# Editing a minibinder against a universal stress protein

The target is a universal stress protein from Burkholderiales: MYQRILVPIDGSAASEQGLNEAIRIAKAVHARLRLIHVVDELSFAFTVSAYRYQAGELLDLLRKDAEKLLLTALEKVKAADVEADTVLYENLDKTVKQRVLDESLSWKADLIVIGTHGRRGANRLLLGSSAEGIMRGATVPVLLVRAPEETS

The starting binder has 92 residues: QRRRRSREGTLVLINFDKKSNKAAILTFDFENGEEEREEVDKEEAEERLDELLEQYVMVLVAPIDWDDPEAVRKAARVLRLIIEYFRLRLRQ

Structure prediction before any mutation:
């Protein structure tokens, strides 16, 4: 029976390092990946309200960027001969951590692989609030992967 | 002074006990064939997580409900697969 590895993708270098490690694991143990991205539309909704942007146009841009992000990641996984699919969440009703936890349960993930440092910076170790929430709420093991640094 | 373990040859596992304020930090050094186990409070384990990620690059975090044998078996199965992955990685 194949193992199921859930990999959150957010476009950061840390997220890409997590994906790289998930690919290596999946090749070694014959697992399949599900790549998940959750669009944070709440922060953009505040921007629309403050500056009177048209929300539909901003949501379309967010969706297009998210779709491109997942497609690029999926192409990388398939180029390594690893089975994978994607799921995109753009609903405002739940946080990033809740969507990842819900997906882990519904898809019956065996492992969640998370890259650390989000988009805050490559020179600082920082376990983001979403990663911490996923770790605390998960009912399956979580592998945390940090991008290597040459200076420390 | 403590000797530094291989970043890529070491698996660090933190088991968070679901019901108590306890966690265990386990270190598997596959290059030297050494294991270490340390029991700490959850807060200490969380404080050390950034340091461990800096030192070893990868940390496996597992929630453990010791009263639920199926949860224990699932976590053990994943641990065995990750251990096998580390062993295969080192042979190359």
């Amino acid at each position: 029976m194949y193992q199921r590895i859930l990999v959150p993708i957010d476009g950061s270098a840390a997220s890409e390092q997590g994906l790289n490690e998930a690919i290596r694991i999946a090749k070694a143990v014959h697992a399949r990946l599900r790549l998940i991205h959750v669009v944070d539309e709440l922060s953009f909704a505040f921007t629309v309200s403050a500056y009177r942007y048209q929300a539909g146009e901003l949501l379309d841009l967010l969706r297009k960027d998210a779709e491109k992000l997942l497609l690029t990641a999926l192409e990388k996984v398939k180029a390594a001969d690893v089975e994978a699919d994607t799921v995109l969440y753009e609903n405002l009703d739940k946080t990033v951590k809740q969507r990842v936890l819900d997906e882990s349960l519904s898809w019956k993930a065996d492992l969640i692989v998370i890259g650390t440092h989000g988009r805050r910076g490559a020179n600082r170790l920082l376990l983001g609030s979403s990663a911490e929430g996923i770790m605390r709420g998960a009912t399956v093991p979580v592998l945390l992967v940090r991008a290597p640094e040459e200076t420390s | 002074q403590r000797r530094r373990r291989s970043r890529e040859g070491t698996l660090v596992l933190i088991n968070f006990d679901k019901k108590s304020n306890k966690a265990a930090i386990l270190t598997f050094d596959f290059e030297n064939g050494e294991e270490e186990r340390e029991e700490v409070d959850k807060e200490e384990a969380e404080e050390r997580l950034d340091e461990l990620l800096e030192q070893y690059v990868m940390v496996l975090v597992a929630p453990i409900d010791w009263d639920d044998p199926e949860a224990v078996r699932k976590a053990a199965r994943v641990l065995r697969l990750i251990i096998e992955y580390f062993r295969l990685r080192l042979r190359q």

The site centres on the target strand from Val142 to Arg146, which pairs with the binder's backbone at Val57, Val59 and Val61. The binder's first helix lies against target Met135, Arg136 and Leu144. Its second runs past target Asp110, Pro141 and Gln3 to the helix bearing Glu21 and Ile25. All structures and binding effects here are computed, with nothing measured at the bench.

Edited residues belong to the binder, and the residues they contact belong to the target. Each candidate is built from the current lead, initially the starting design, and compared with it.

## The binder's strand and flanking helices

The first candidate has histidine in place of Pro63, which rests on Thr139 and Val140, and tyrosine in place of Leu81, which touches Gln3 and Val29. Together they are predicted to impair binding severely. No reliable pose emerges. Both rings may be too bulky, but their effects cannot be separated.

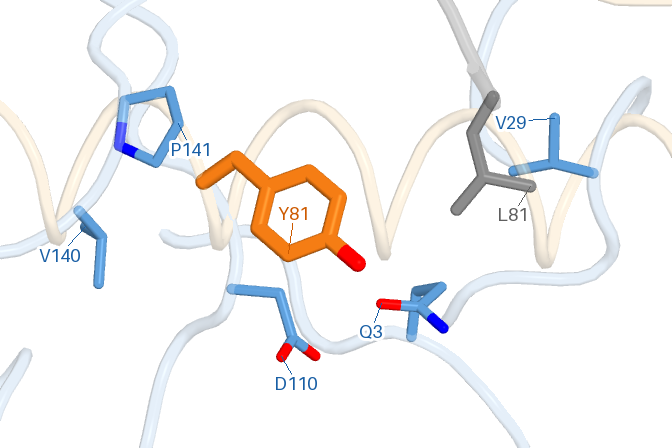
Tyrosine in place of Leu81, overlaid on the earlier pose near target Gln3 and Val29, with the old side chain gray, the new one orange and target residues blue. Dashes in these pictures mark polar contacts in a single prediction; the text goes by what most predictions agree on, which may be fewer bonds.

Next, asparagine in place of Pro63 comes with tryptophan in place of Arg77, which only grazes Gln3. The pair is predicted to be very harmful, and the binder's placement becomes uncertain. Losing proline's rigid, nonpolar ring is one possible cause, and the large tryptophan is another.

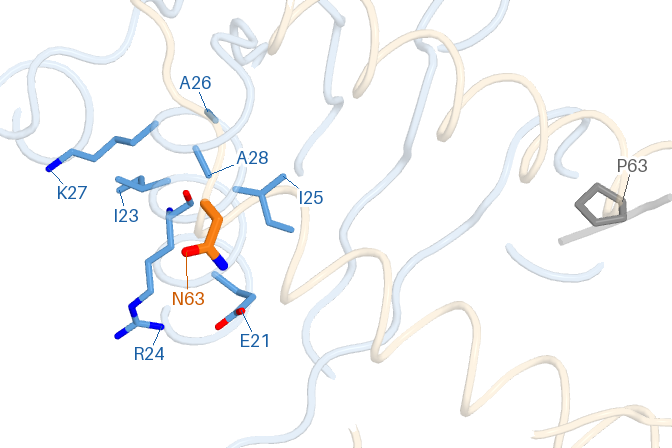
Asparagine in place of Pro63, overlaid on the earlier pose, with target Glu21, Arg24, Ile25 and Ala28.

Another candidate puts methionine in place of Arg7, a loop residue without lasting target contact, and arginine in place of Leu60, which leans on Leu143. Predicted binding falls sharply. No dependable complex forms, plausibly because a charge is forced into a hydrophobic contact, though that edit is not tried alone.

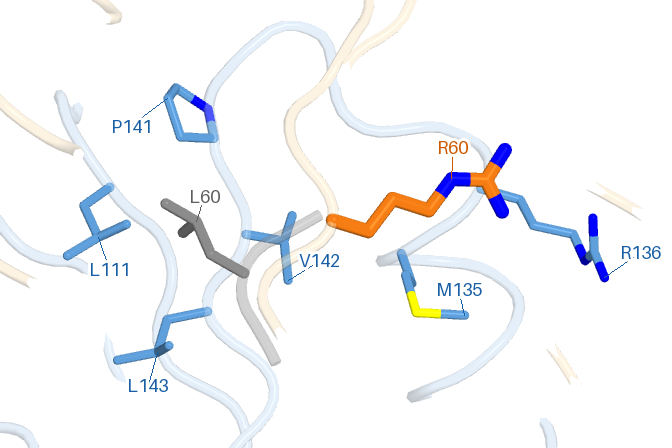
Arginine in place of Leu60, with target Leu111, Pro141 and Leu143.

Phenylalanine in place of Leu49, which sits against Met135 and Leu144, is paired with aspartate in place of Pro63, beside Thr139 and Val140. This is predicted to impair binding greatly, with no trustworthy pose. Every replacement of Pro63 has ended this way, which suggests that the proline matters, although each has had a companion edit.

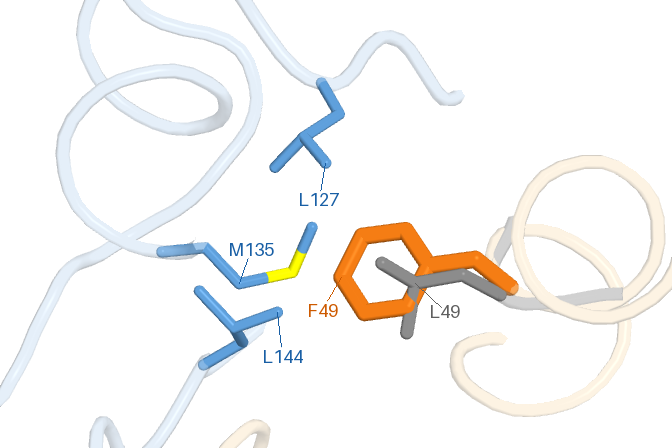
Phenylalanine in place of Leu49, overlaid on the earlier pose, with target Leu127, Met135 and Leu144.

## Side chains along the helices

Glutamine in place of Arg89 alters the residue that forms a salt bridge with Glu21. The edit is predicted to be harmful. Gln89 keeps no stable hold on the target, and binder Tyr85 stops nestling against Glu21. A shorter, neutral side chain apparently cannot substitute for the charge pair, and the starting design remains the current lead.

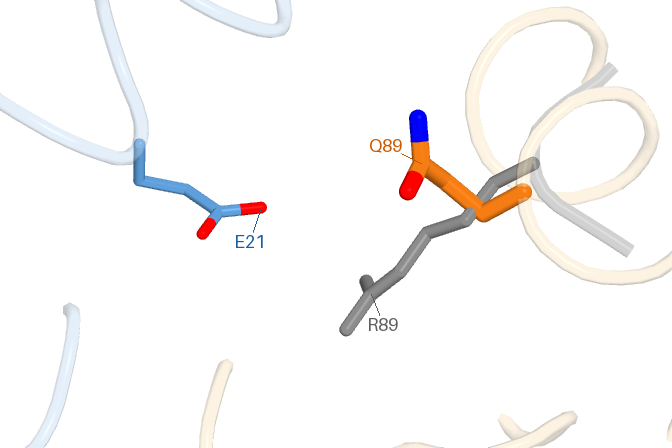
Glutamine in place of Arg89, with target Glu21.

The next candidate has asparagine in place of Arg3, which makes no regular target contact, and isoleucine in place of Leu49, against Met135 and Leu144. It is predicted to improve binding and becomes the current lead. Asn3 stays free of the target, while Ile49 keeps Met135 and trades Leu144 for Leu127. Isoleucine's branching may fit this hydrophobic patch better, though the credit belongs to the pair.

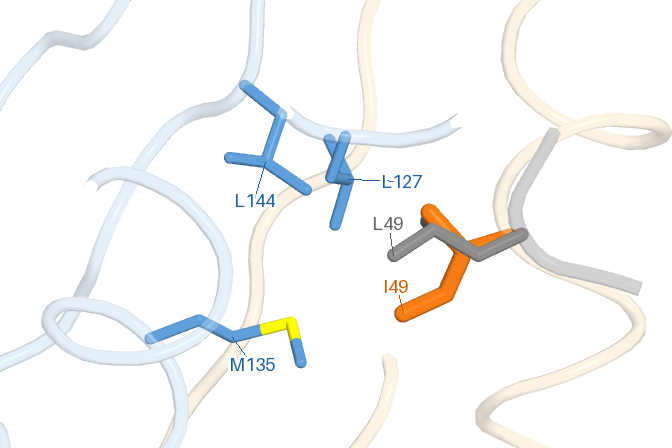
Isoleucine in place of Leu49, with target Leu127, Met135 and Leu144.

Aspartate in place of Glu54 shortens a side chain that touches Arg119 and hydrogen-bonds to its backbone, but also lies near the negative Glu149. With it comes alanine in place of Leu90, which has no consistent target contact. The combination is predicted to be helpful, and both edits join the current lead. Asp54 makes a backbone hydrogen bond with Arg146, Ala90 stays out of contact, and binder Tyr85 gains Ala28. Relief of the repulsion from Glu149 may contribute, but neither edit is isolated.

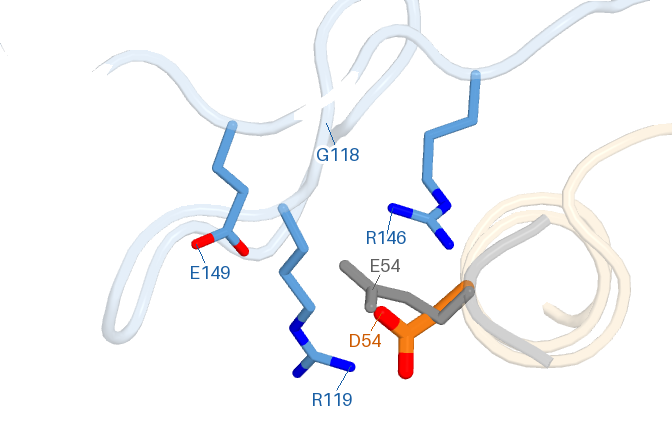
Aspartate in place of Glu54, with target Arg119, Arg146 and Glu149.

## The paired strands

Leucine in place of Met58 changes a residue that spans Glu21, Leu143 and Val145. The predicted result is a large loss of binding. Leu58 only brushes Leu143 and Leu144. The second helix gains contacts with Pro141, Leu111 and Glu21, but binder Val78 leaves Pro141, and Asp54 and Val57 lose contacts with Arg146. Methionine's length and flexibility probably give it a reach that leucine lacks.

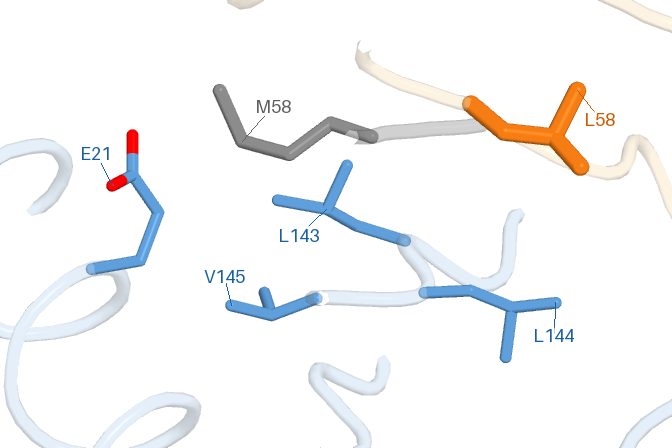
Leucine in place of Met58, with target Glu21, Leu143, Leu144 and Val145.

Val61 touches Met135 and Leu144 and pairs its backbone with Val142. Tyrosine in place of it, with threonine in place of the now disengaged Arg77, is predicted to be very harmful. Tyr61 retains Met135 and the backbone bond but loses Leu144, Thr77 skims Gln3, and binder Leu53 no longer rests on Arg146. An aromatic ring may be too large for valine's space.

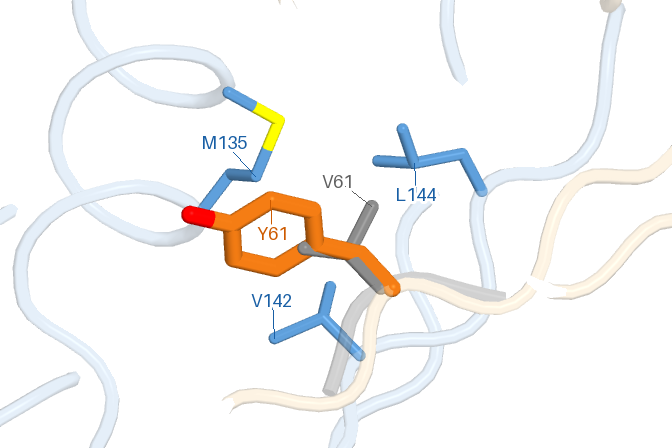
Tyrosine in place of Val61, with target Met135, Val142 and Leu144.

## Around the target's Met135, Pro141 and Leu144

Leu53 lies against Leu144 and Arg146 and makes a backbone hydrogen bond with the latter. One candidate has tryptophan in place of it, and methionine in place of Arg89, the partner of Glu21. These edits are predicted to impair binding heavily, and the model finds no convincing arrangement. Removing Arg89 was already costly alone, and tryptophan may add crowding.

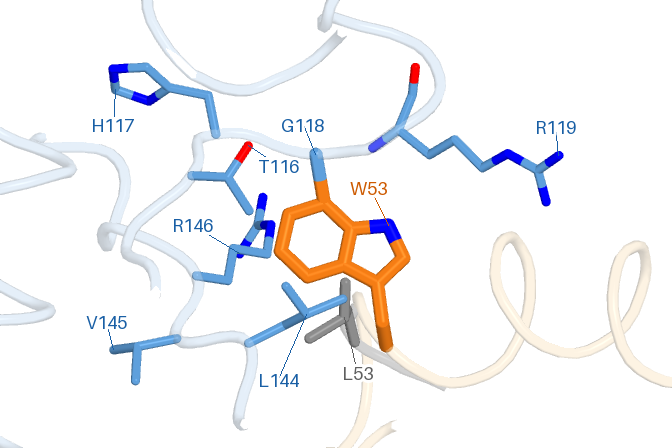
Tryptophan in place of Leu53, with target Thr116, Leu144 and Arg146.

Methionine in place of the same Leu53 is tried with lysine in place of Val78, which contacts Asp110 and Pro141. Modelled binding suffers badly, and the pose is unresolved. Lysine could in principle pair with Asp110, but it may be too long here, or methionine may fit leucine's space poorly.

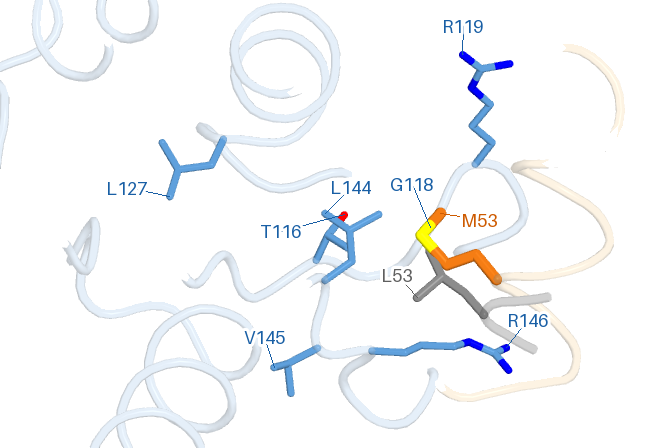
Methionine in place of Leu53, with target Leu127, Leu144 and Arg146.

Phenylalanine in place of Val61, beside Met135 and Leu144, accompanies phenylalanine in place of Lys74, which lightly touches Ala109, Asp110 and Val140. The candidate is predicted to impair binding severely. It has no credible pose. As with tyrosine, ring bulk at 61 is a likely cause, though again a second edit clouds the reading.

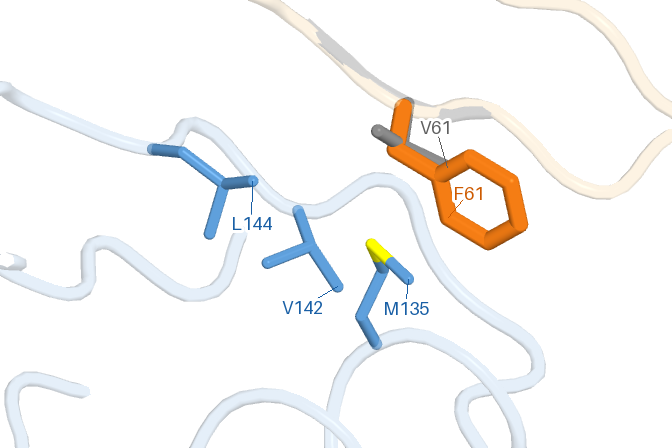
Phenylalanine in place of Val61, with target Met135, Val142 and Leu144.

Glutamine in place of Leu53 and serine in place of Val78 put polar groups where the old residues meet Leu144 and Arg146, and Asp110 and Pro141, respectively. The pair is predicted to be highly harmful, leaving the binder without a settled position. Larger, more flexible and polar replacements at 53 have all fared poorly in pairs, hinting that leucine's particular shape matters.

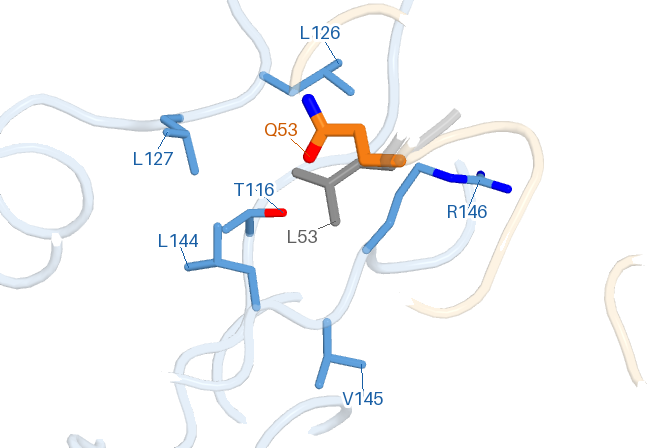
Glutamine in place of Leu53, overlaid on the earlier pose, with target Leu127, Leu144 and Arg146.

Glutamate in place of Ile49 changes a side chain that, in the current lead, rests on Met135. This edit is predicted to impair binding greatly. Glu49 keeps Met135 and forms a salt bridge with Arg136, and a few neighbours gain contacts. However, binder Leu53 and Val57 no longer lean on Arg146, and Met58 leaves Leu143. The new bridge probably cannot repay the cost of putting a charge on a hydrophobic patch.

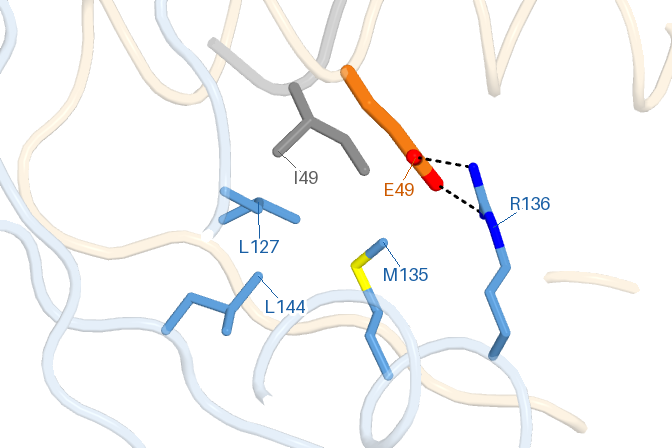
Glutamate in place of Ile49, with target Leu127, Met135, Arg136 and Leu144.

## The second helix and the strand beside it

Threonine in place of Val78, against Asp110 and Pro141, swaps one methyl for a hydroxyl. It is predicted to improve binding and is carried into the current lead. Thr78 keeps Asp110 and hydrogen-bonds to Gln3. Binder Leu79, Ile82 and Phe86 gain Pro141, Leu111 and Leu143, respectively, while Leu53, Met58 and Leu81 each shed a contact. Threonine likely suits this polar edge by adding a hydrogen bond while preserving valine's branched shape, which serine and lysine lack.

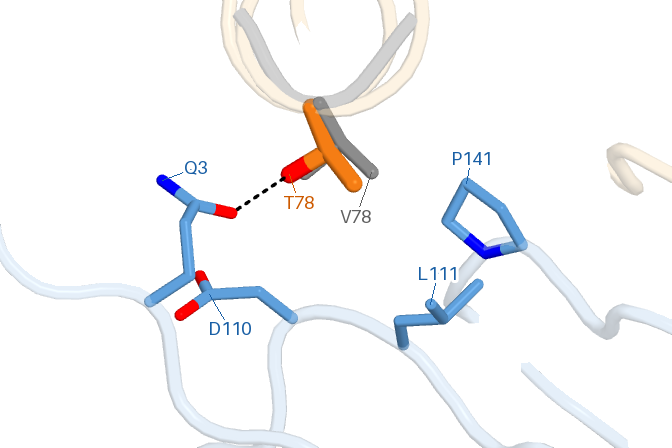
Threonine in place of Val78, with target Gln3, Asp110 and Pro141.

Leucine in place of Met58 returns on this new background, where methionine touches Glu21 and Val145. It is predicted to be harmful, though less so than before. Leu58 holds only Val145. Binder Phe86 picks up Glu21, but Asp50 loses Leu126, and Asp54 and Val57 again lose contacts with Arg146. Reach once more seems to be the problem, and methionine stays.

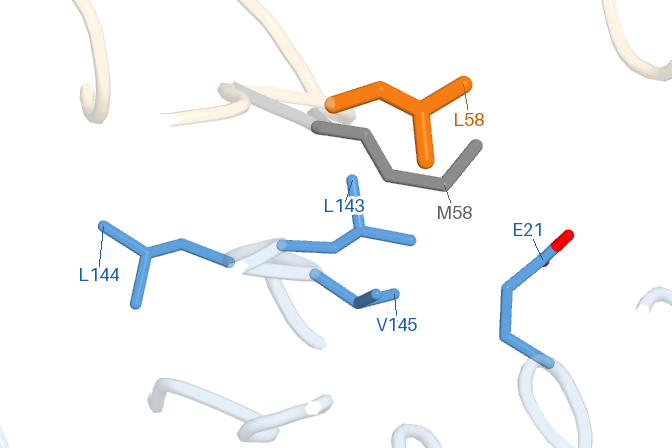
Leucine in place of Met58, with target Glu21, Leu143 and Val145.

## What this target wants

The best design carries Asn3, Ile49, Asp54, Thr78 and Ala90, and is predicted to bind far better than the start, with a confidently modelled interface: QRNRRSREGTLVLINFDKKSNKAAILTFDFENGEEEREEVDKEEAEERIDELLDQYVMVLVAPIDWDDPEAVRKAARTLRLIIEYFRLRARQ

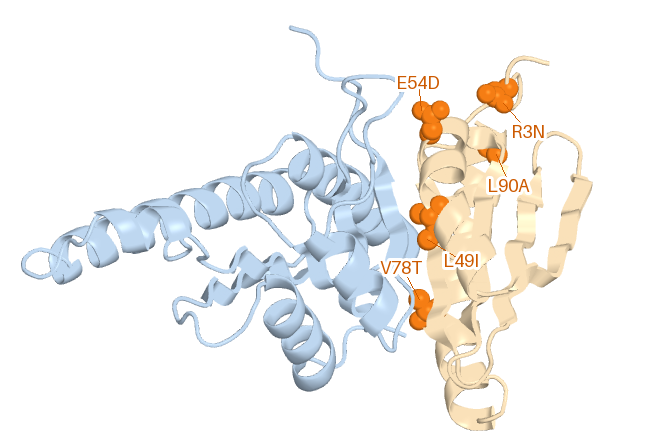
The final complex, with the target pale blue, the binder pale orange and side chains that differ from the start as orange spheres.

The predictions favor a binder strand whose backbone at 57, 59 and 61 pairs with target Arg146, Leu144 and Val142. Along it they favor a long, flexible methionine at 58, leucine at 60 against Leu143, a compact valine at 61 and proline at 63. The first helix does best with branched aliphatic residues at 49 and 53, covering Leu127, Met135 and Leu144, and a short aspartate at 54. Of these preferences, those at 53, 54, 60, 61 and 63 rest only on paired edits.

At the polar margins, the predictions favor threonine at 78 for target Gln3 and arginine at 89 for Glu21. Binder Tyr85 also bonds to Glu21, and Glu46 bridges to Arg136, though neither is varied. The changes to avoid appear to be aromatic bulk at 49, 53 or 61, charge on the hydrophobic patches, shortening Met58 and neutralizing Arg89.